Student: The target is the cation:proton antiporter regulatory subunit from Evansella clarkii.

Target sequence: MTDLPGVGKKVSFINGEEKLIVMIFHYTGKRELYFFEDYEDDDPIFTFKLSTEEANQLGAQFLGAALGPETGIDRERMKKIQKQAVVEWLDITKHSSFAGNSFGELNKLTPTGISILGIFRNDDFIASPDENSLLEIKDTLMLVGKRALVKEFIRSCEEVN

Starting minibinder: SKTLYRLLLKDADGDIYILEGEMDEKQRKALMLAAQEKANTAKTESEQTWWLQIFEKLFEAQQ

This is the structural model for those sequences.
């Protein structure tokens, strides 16, 4: 690992096929990867930039991945290691059963594992709406939660009319 | 102009989540604001940490 003053740290890795990866770990948390076909080449054949988040996601995959039986990790453990959440949007239409209801009333019907974070209305966002706020036609709700629960909640809201 | 975001989050049990959402800049900023509000009103440290992770990772993405 080599220090790059004012930038970060450099790490070089050569695999079993004599391919070189140079990695730059910026002090900002960003990562740059430079791929060389041969460790003696002056120019990379491919470059790849990662945000801190993308680097964390990639690292988690490398640490959590099991290839065959060598790790002993089973499929159920892999499911628990990597879970899915989503940000989704639910439009309030004239056919929505919740149109005209208060935000507090809708919250009471929302299952555990889902959060309604706010309302887009007239190009504005209302974070953490008051429980007495009324839902209006053309509002868009911001939902965050477990993928399966959010998808099912949206489906149930769109089927009633 | 929507961007697909994939945020790596860790819950109180140490389980790893991938939070996925397709958002334009207005939606990204709205989620940051909402996450901050949720963190500020959180009843537990675990809930606060969960929302703060979302806020911080979205903030880093704009840099």
């Amino acid at each position: 690992m080599t220090d790059l003053p004012g930038v970060g740290k450099k790490v070089s890795f050569i695999n079993g096929e004599e391919k070189l990866i140079v990695m730059i770990f910026h002090y900002t948390g960003k990562r740059e990867l430079y791929f060389f076909e041969d460790y003696e080449d002056d120019d990379p054949i491919f470059t790849f930039k990662l945000s801190t988040e993308e680097a964390n996601q990639l690292g988690a995959q490398f640490l959590g991945a099991a290839l065959g039986p060598e790790t002993g990790i089973d499929r159920e453990r892999m499911k628990k290691i990597q879970k899915q959440a989503v940000v989704e949007w639910l439009d309030i239409t004239k056919h929505s059963s919740f149109a005209g209801n208060s935000f507090g009333e809708l919250n009471k019907l929302t299952p555990t594992g889902i959060s309604i974070l706010g309302i887009f209305r007239n190009d504005d966002f209302i974070a953490s709406p008051d429980e007495n706020s009324l839902l209006e036609i053309k509002d868009t709700l911001m939902l965050v939660g477990k993928r399966a629960l959010v998808k099912e909640f949206i489906r149930s809201c769109e089927e009633v009319n | 102009s929507k961007t697909l975001y994939r945020l790596l989050l860790k819950d109180a049990d140490g389980d790893i989540y991938i939070l996925e959402g397709e958002m334009d800049e207005k939606q990204r900023k709205a989620l940051m604001l909402a996450a901050q509000e949720k963190a500020n009103t959180a009843k537990t440290e675990s809930e606060q940490t969960w929302w703060l992770q979302i806020f911080e990772k979205l903030f880093e993405a704009q840099q």

Tutor: All structures and outcomes here are model predictions, not experimental results.

Student: Would the L7M/E37Y/E60D variant bind less well than the starting design, our template?

Tutor: No, it is predicted to bind about as well. Binder positions 7 and 60 make no lasting target contact either way. Tyr37 rests against target Ser128, which Glu37 only grazes, but the template stays.

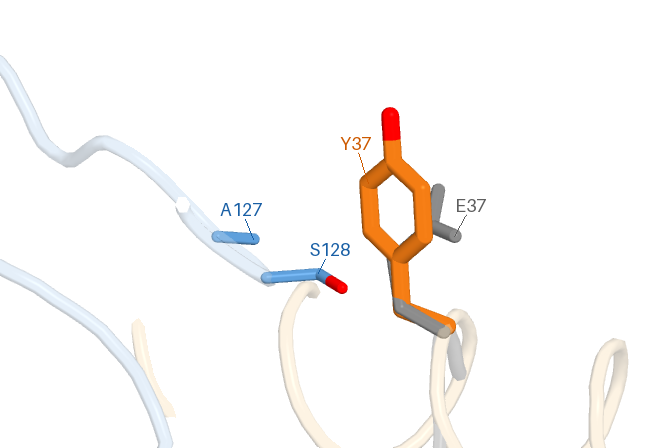
E37Y beside target Ala127 and Ser128, with the old side chain gray, the new one orange and target residues blue. Only one of the repeated predictions is pictured each time, with dashes for its possible hydrogen bonds; the description keeps to bonds found in a majority of the models.

Student: Would D15E/I18F/Q27E compromise the binder's hold?

Tutor: Yes, the predicted hold weakens. Glu15 loses the salt bridge Asp15 makes with target Lys83, Phe18 adds contact with target Ala65, and the pose shifts. Glu27 still lies against target Trp89 and Phe120. No single edit can be blamed.

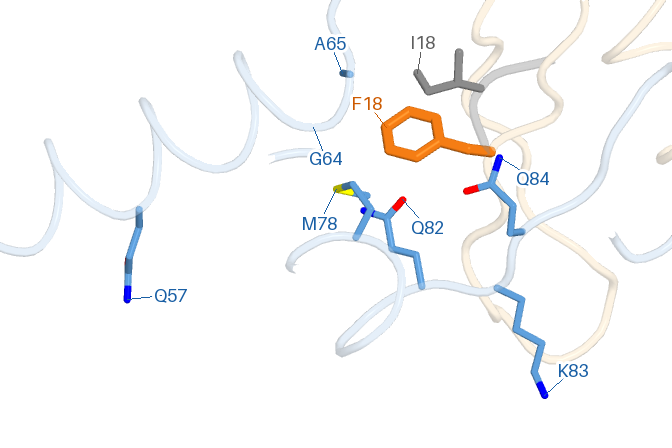
I18F near target Ala65, Gln82 and Lys83.

Student: True or false: D15Y would outperform the template.

Tutor: False, the predictions tie. Tyr15 leans on target Lys83 without the salt bridge, and binder Lys26 loses its hydrogen bond to the backbone of target Asp123. The charge pair at 15 thus seems dispensable.

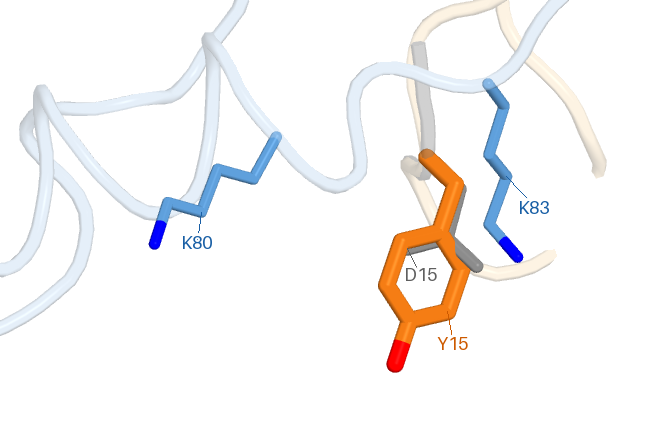
D15Y beside target Lys80 and Lys83.

Student: How would you rate L7H?

Tutor: Neutral for predicted binding. Neither leucine nor histidine at this spot on the binder's first strand engages the target steadily. Binder Met23 gains contact with target Val87, to no evident benefit.

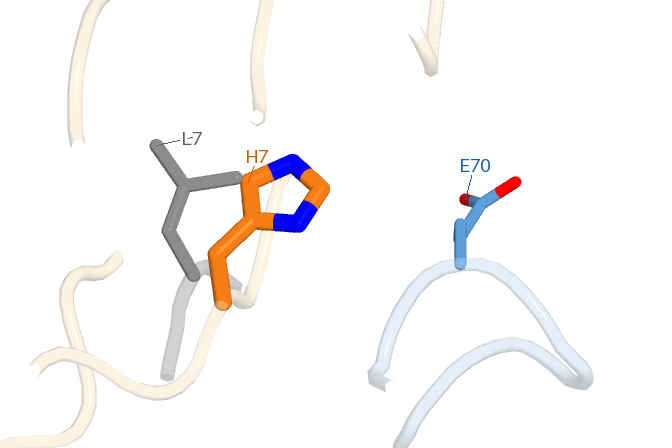
L7H near target Glu70, with the old binder laid onto the new pose.

Student: Would L7Y bind less well than the template?

Tutor: No, about as well in the model. The larger ring finds no stable partner either, though binder Tyr17 now touches target Lys146. Position 7 appears tolerant because it contributes little to the interface.

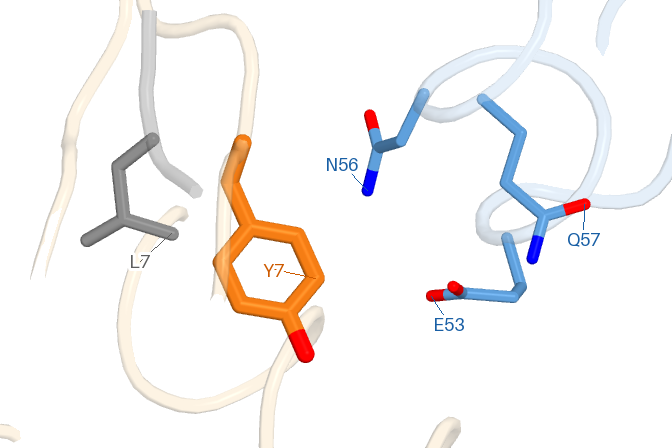
L7Y with target Glu53, Asn56 and Gln57.

Student: Would K57R compromise the hold?

Tutor: Unlikely; the hold is predicted to tighten, and this becomes the template. Both side chains are positively charged, and neither makes a lasting target contact from the binder's second helix, so the contacts do not explain the gain.

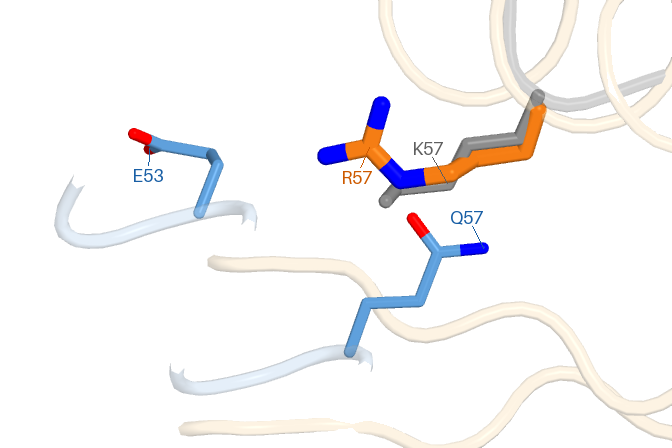
K57R near target Glu53 and Gln57, with the old binder laid onto the new pose.

Student: True or false: L31Y would outperform the template.

Tutor: False, it is predicted to do far worse, with no reliable placement on the target. Leu31, in the binder's first helix, nestles against target Met142. That nonpolar spot probably cannot accommodate a bigger ring tipped with a hydroxyl.

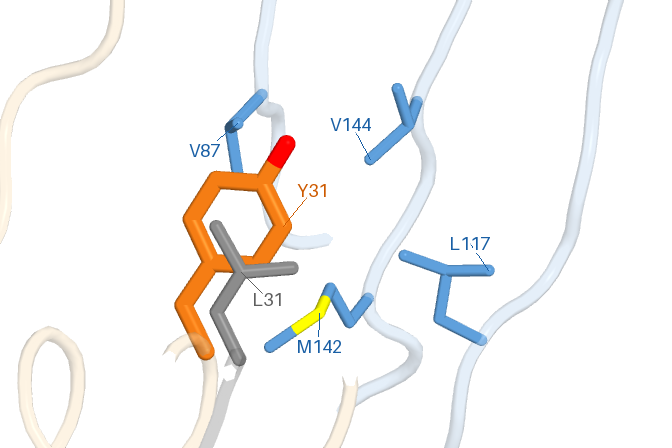
L31Y among target Val87, Leu117, Met142 and Val144.

Student: How does E60K rate?

Tutor: Most likely neutral, by the predictions. Position 60, in the binder's second helix, has no persistent target contact before or after, which may be why reversing its charge matters so little.

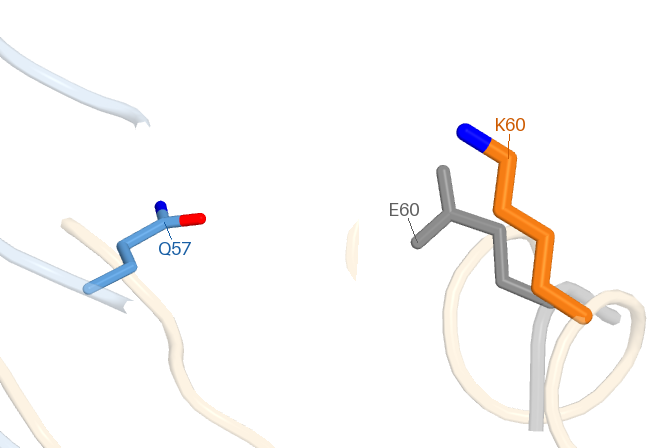
E60K near target Gln57.

Student: Would R6Y/L19Q/E60M bind less well than the template?

Tutor: Yes, far less well in the model, which finds no convincing pose. In the template, Arg6 only brushes target Gln61 and Glu60 has no steady partner, while Leu19 covers target Ala85, Val86 and Val87. A polar glutamine on that greasy strand is the natural suspect, but it is never tested alone.

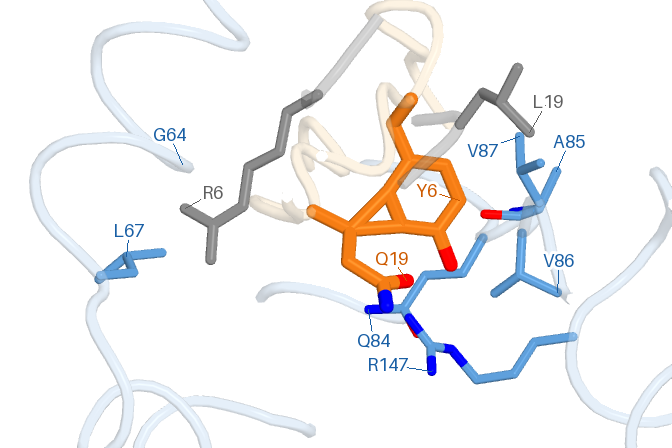
L19Q and R6Y with target Gly64, Ala85, Val86 and Val87, the variant laid onto the earlier pose.

Student: Would A34V compromise the hold?

Tutor: Yes, the predicted hold weakens greatly. Like alanine, valine meets target Leu117 and Phe125, and binder Asp11 gains a salt bridge to target Lys83. However, binder Lys38 leaves target Leu117, binder Trp51 leaves target Ser115, and binder Lys26 loses its hydrogen bond to target Asp123. The branched side chain probably wedges the first helix away from the surface.

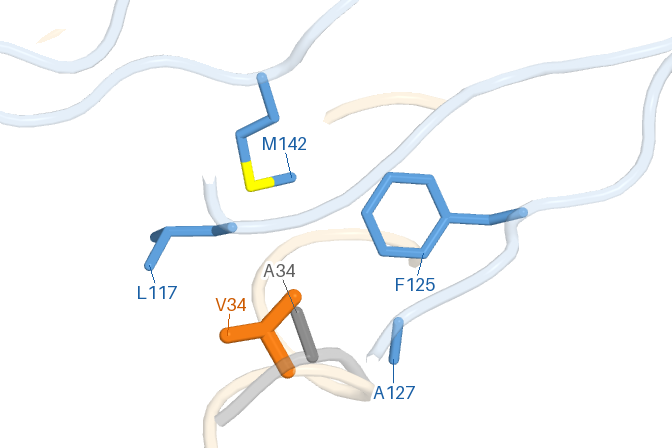
A34V beside target Leu117 and Phe125.

Student: True or false: L8M/E22R/L31Q would outperform the template.

Tutor: False, it is expected to fall far short, without a trustworthy pose. Template Leu8 has no steady contact and Glu22 merely skims target Trp89, whereas Leu31 sits on target Met142. Together with L31Y, this suggests position 31 dislikes polar groups, although the other edits may contribute.

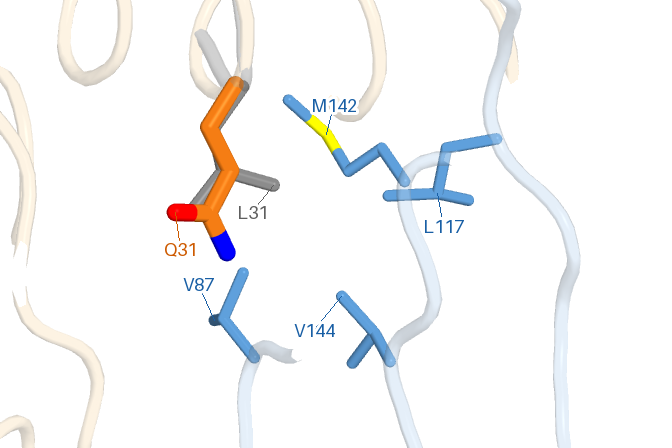
L31Q among target Val87, Leu117, Met142 and Val144, the variant laid onto the earlier pose.

Student: How would you rate M23Y?

Tutor: Very harmful to predicted binding; no dependable pose emerges. Met23, on the binder's second strand, fits against target Val87 and Trp89. A flexible methionine can presumably mold to that surface where a rigid ring cannot.

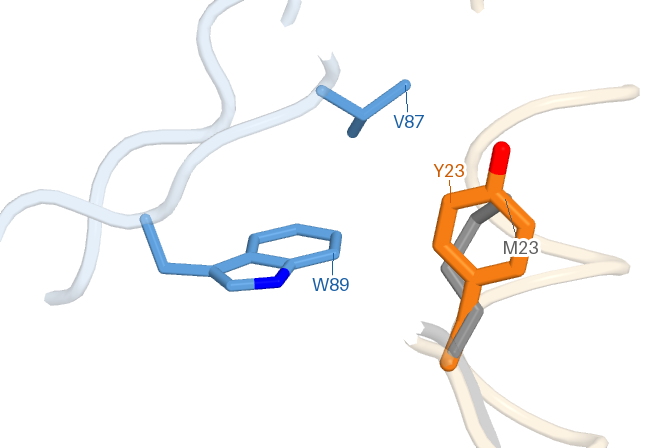
M23Y beside target Val87 and Trp89, the variant laid onto the earlier pose.

Student: Would Y17W bind less well than the template?

Tutor: No, it is predicted to bind better, and it joins Arg57 in the template. Tyr17 touches target Lys83 and Lys146; tryptophan keeps these and adds target Gln84 and Ala85. Its broader ring plausibly covers the target strand more fully. Meanwhile, binder Asp11 gains a salt bridge to target Lys83, and binder Lys26 loses its own to target Asp123.

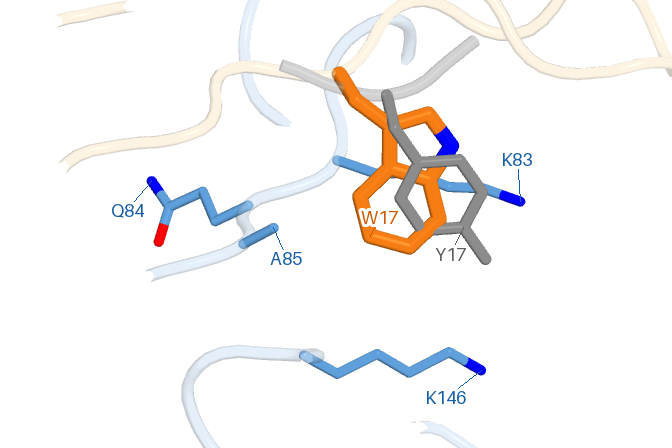
Y17W against target Lys83, Gln84, Ala85 and Lys146.

Student: Would I18L compromise the hold?

Tutor: Unlikely; the computed hold stays about the same. Leucine gives up contact with target Gln82 but keeps the backbone hydrogen bonds to target Lys83 and Ala85, which may matter more. As the pose shifts, binder Ile16 reaches target Ile81, while binder Glu37 and Trp51 let go of target Ser128 and Val144, respectively.

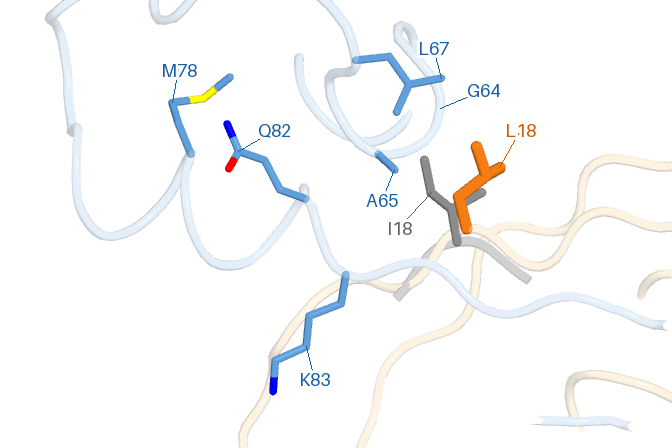
I18L near target Met78, Gln82 and Lys83.

Student: True or false: L8E would outperform the template.

Tutor: False, the model has them level. Leu8 now touches target Ala60 and Gln61, and glutamate abandons both, so that contact seems expendable. Binder Lys26 regains its salt bridge to target Asp123, while binder Ile18 and Trp51 part from target Gln82 and Val144, respectively.

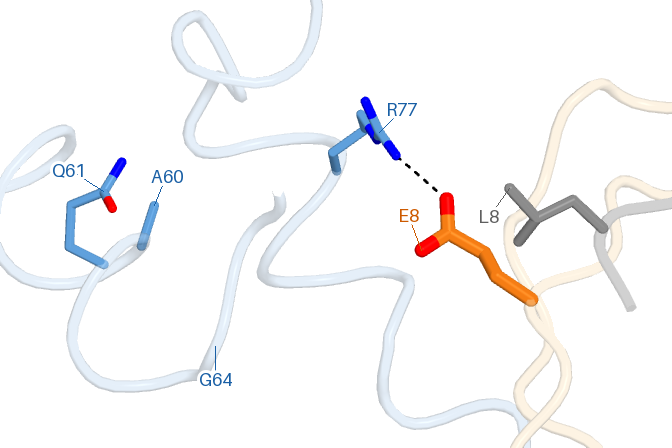
L8E near target Ala60 and Gln61.

Student: How does K10I/I16P/A34G rate?

Tutor: Beneficial for predicted binding, and all three edits enter the template. Position 10 stays out of steady contact. Proline, lacking an amide hydrogen, trades Ile16's backbone hydrogen bond to target Lys83 for packing against target Ile81. Gly34 scarcely reaches target Leu117 and Phe125, perhaps easing a tight fit.

Elsewhere, binder Arg6 meets target Met78 and binder Leu8 meets target Leu63 and Gly64, while binder Ile18 and Glu37 release target Gln82 and Ser128, respectively. The credit cannot be assigned to any one edit.

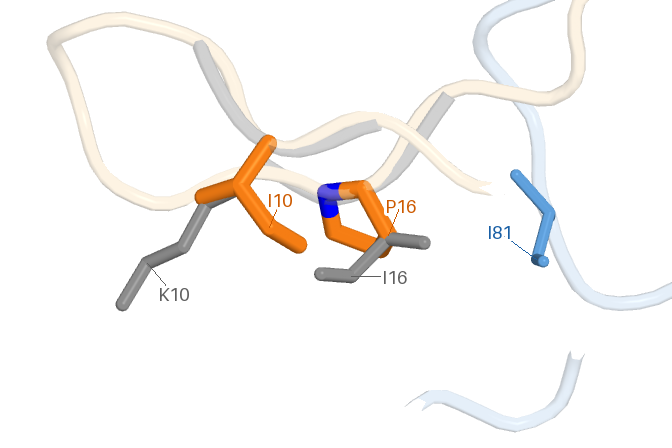
I16P and K10I with target Ile81, the old binder laid onto the new pose.

Student: Would A61L bind less well than the template?

Tutor: No, the prediction is about the same. Ala61, near the binder's end, lightly brushes target Gly68 and Pro69, and leucine finds no lasting contact. Binder Leu8 also slips off target Gly64. The template stays.

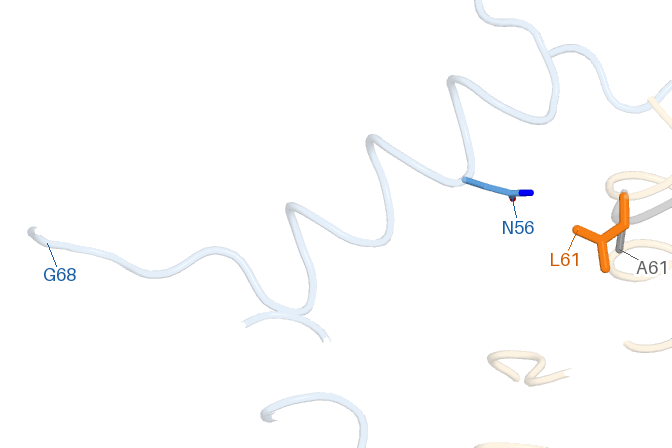
A61L with target Asn56 and Gly68.

Student: Would D15E/W17F/R57K compromise the hold?

Tutor: Yes, the modelled hold loosens. Glu15 loses the salt bridge and hardly touches target Lys83, and the smaller Phe17 no longer reaches target Lys146. Lys57 picks up target Gly64 and Ala66, while binder Leu8 loses Gly64. The result agrees with the earlier gains from Trp17 and Arg57, but does not separate the causes.

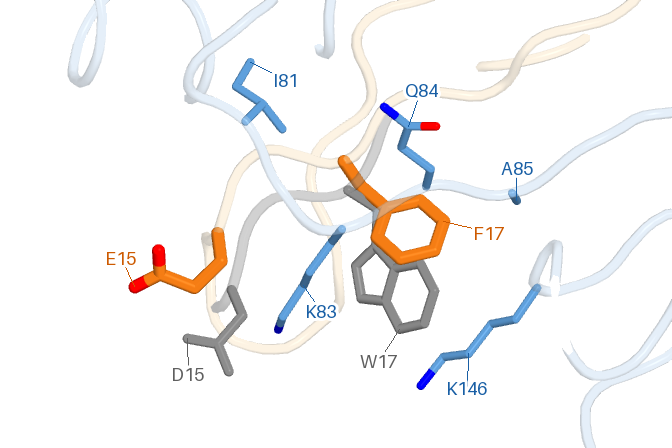
W17F and D15E with target Lys83, Gln84, Ala85 and Lys146.

Student: Which design is best overall?

Tutor: The one carrying K10I/I16P/Y17W/A34G/K57R. It is predicted to bind far better than the start, with a confidently modelled interface.

Its sequence: SKTLYRLLLIDADGDPWILEGEMDEKQRKALMLGAQEKANTAKTESEQTWWLQIFERLFEAQQ

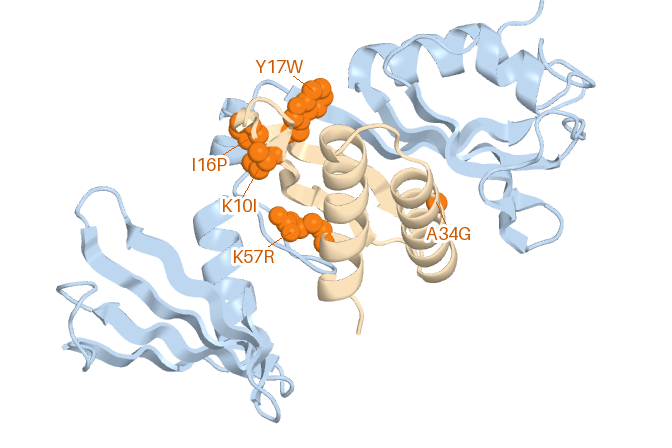
The whole final complex, target pale blue and binder pale orange, with side chains that differ from the start as orange spheres.

Student: So what does this target want from a binder?

Tutor: The predictions favor a binder strand paired with the target's strand, with Ile18 and Glu20 making backbone hydrogen bonds to target Lys83, Ala85 and Val87. Along it, they favor a broad aromatic ring at 17 and, less certainly, a nonpolar side chain at 19. Binder Asp11 and Asp15 pair with target Lys83, and Glu20 with target Arg147, though the charge at 15 seems optional.

The binder's helices cover a largely nonpolar face: Gln27 and Ala30 on target Phe120, Leu31 on target Val87 and Met142, and Trp51 on target Leu117 and Val144. Here the predictions favor leucine at 31 and a tiny residue at 34, with methionine at nearby 23. They also prefer arginine at 57, for unclear reasons, while positions 7 and 60 appear forgiving. They argue against tyrosine at 23 or 31, valine at 34 and, more tentatively, glutamine at 19 or 31.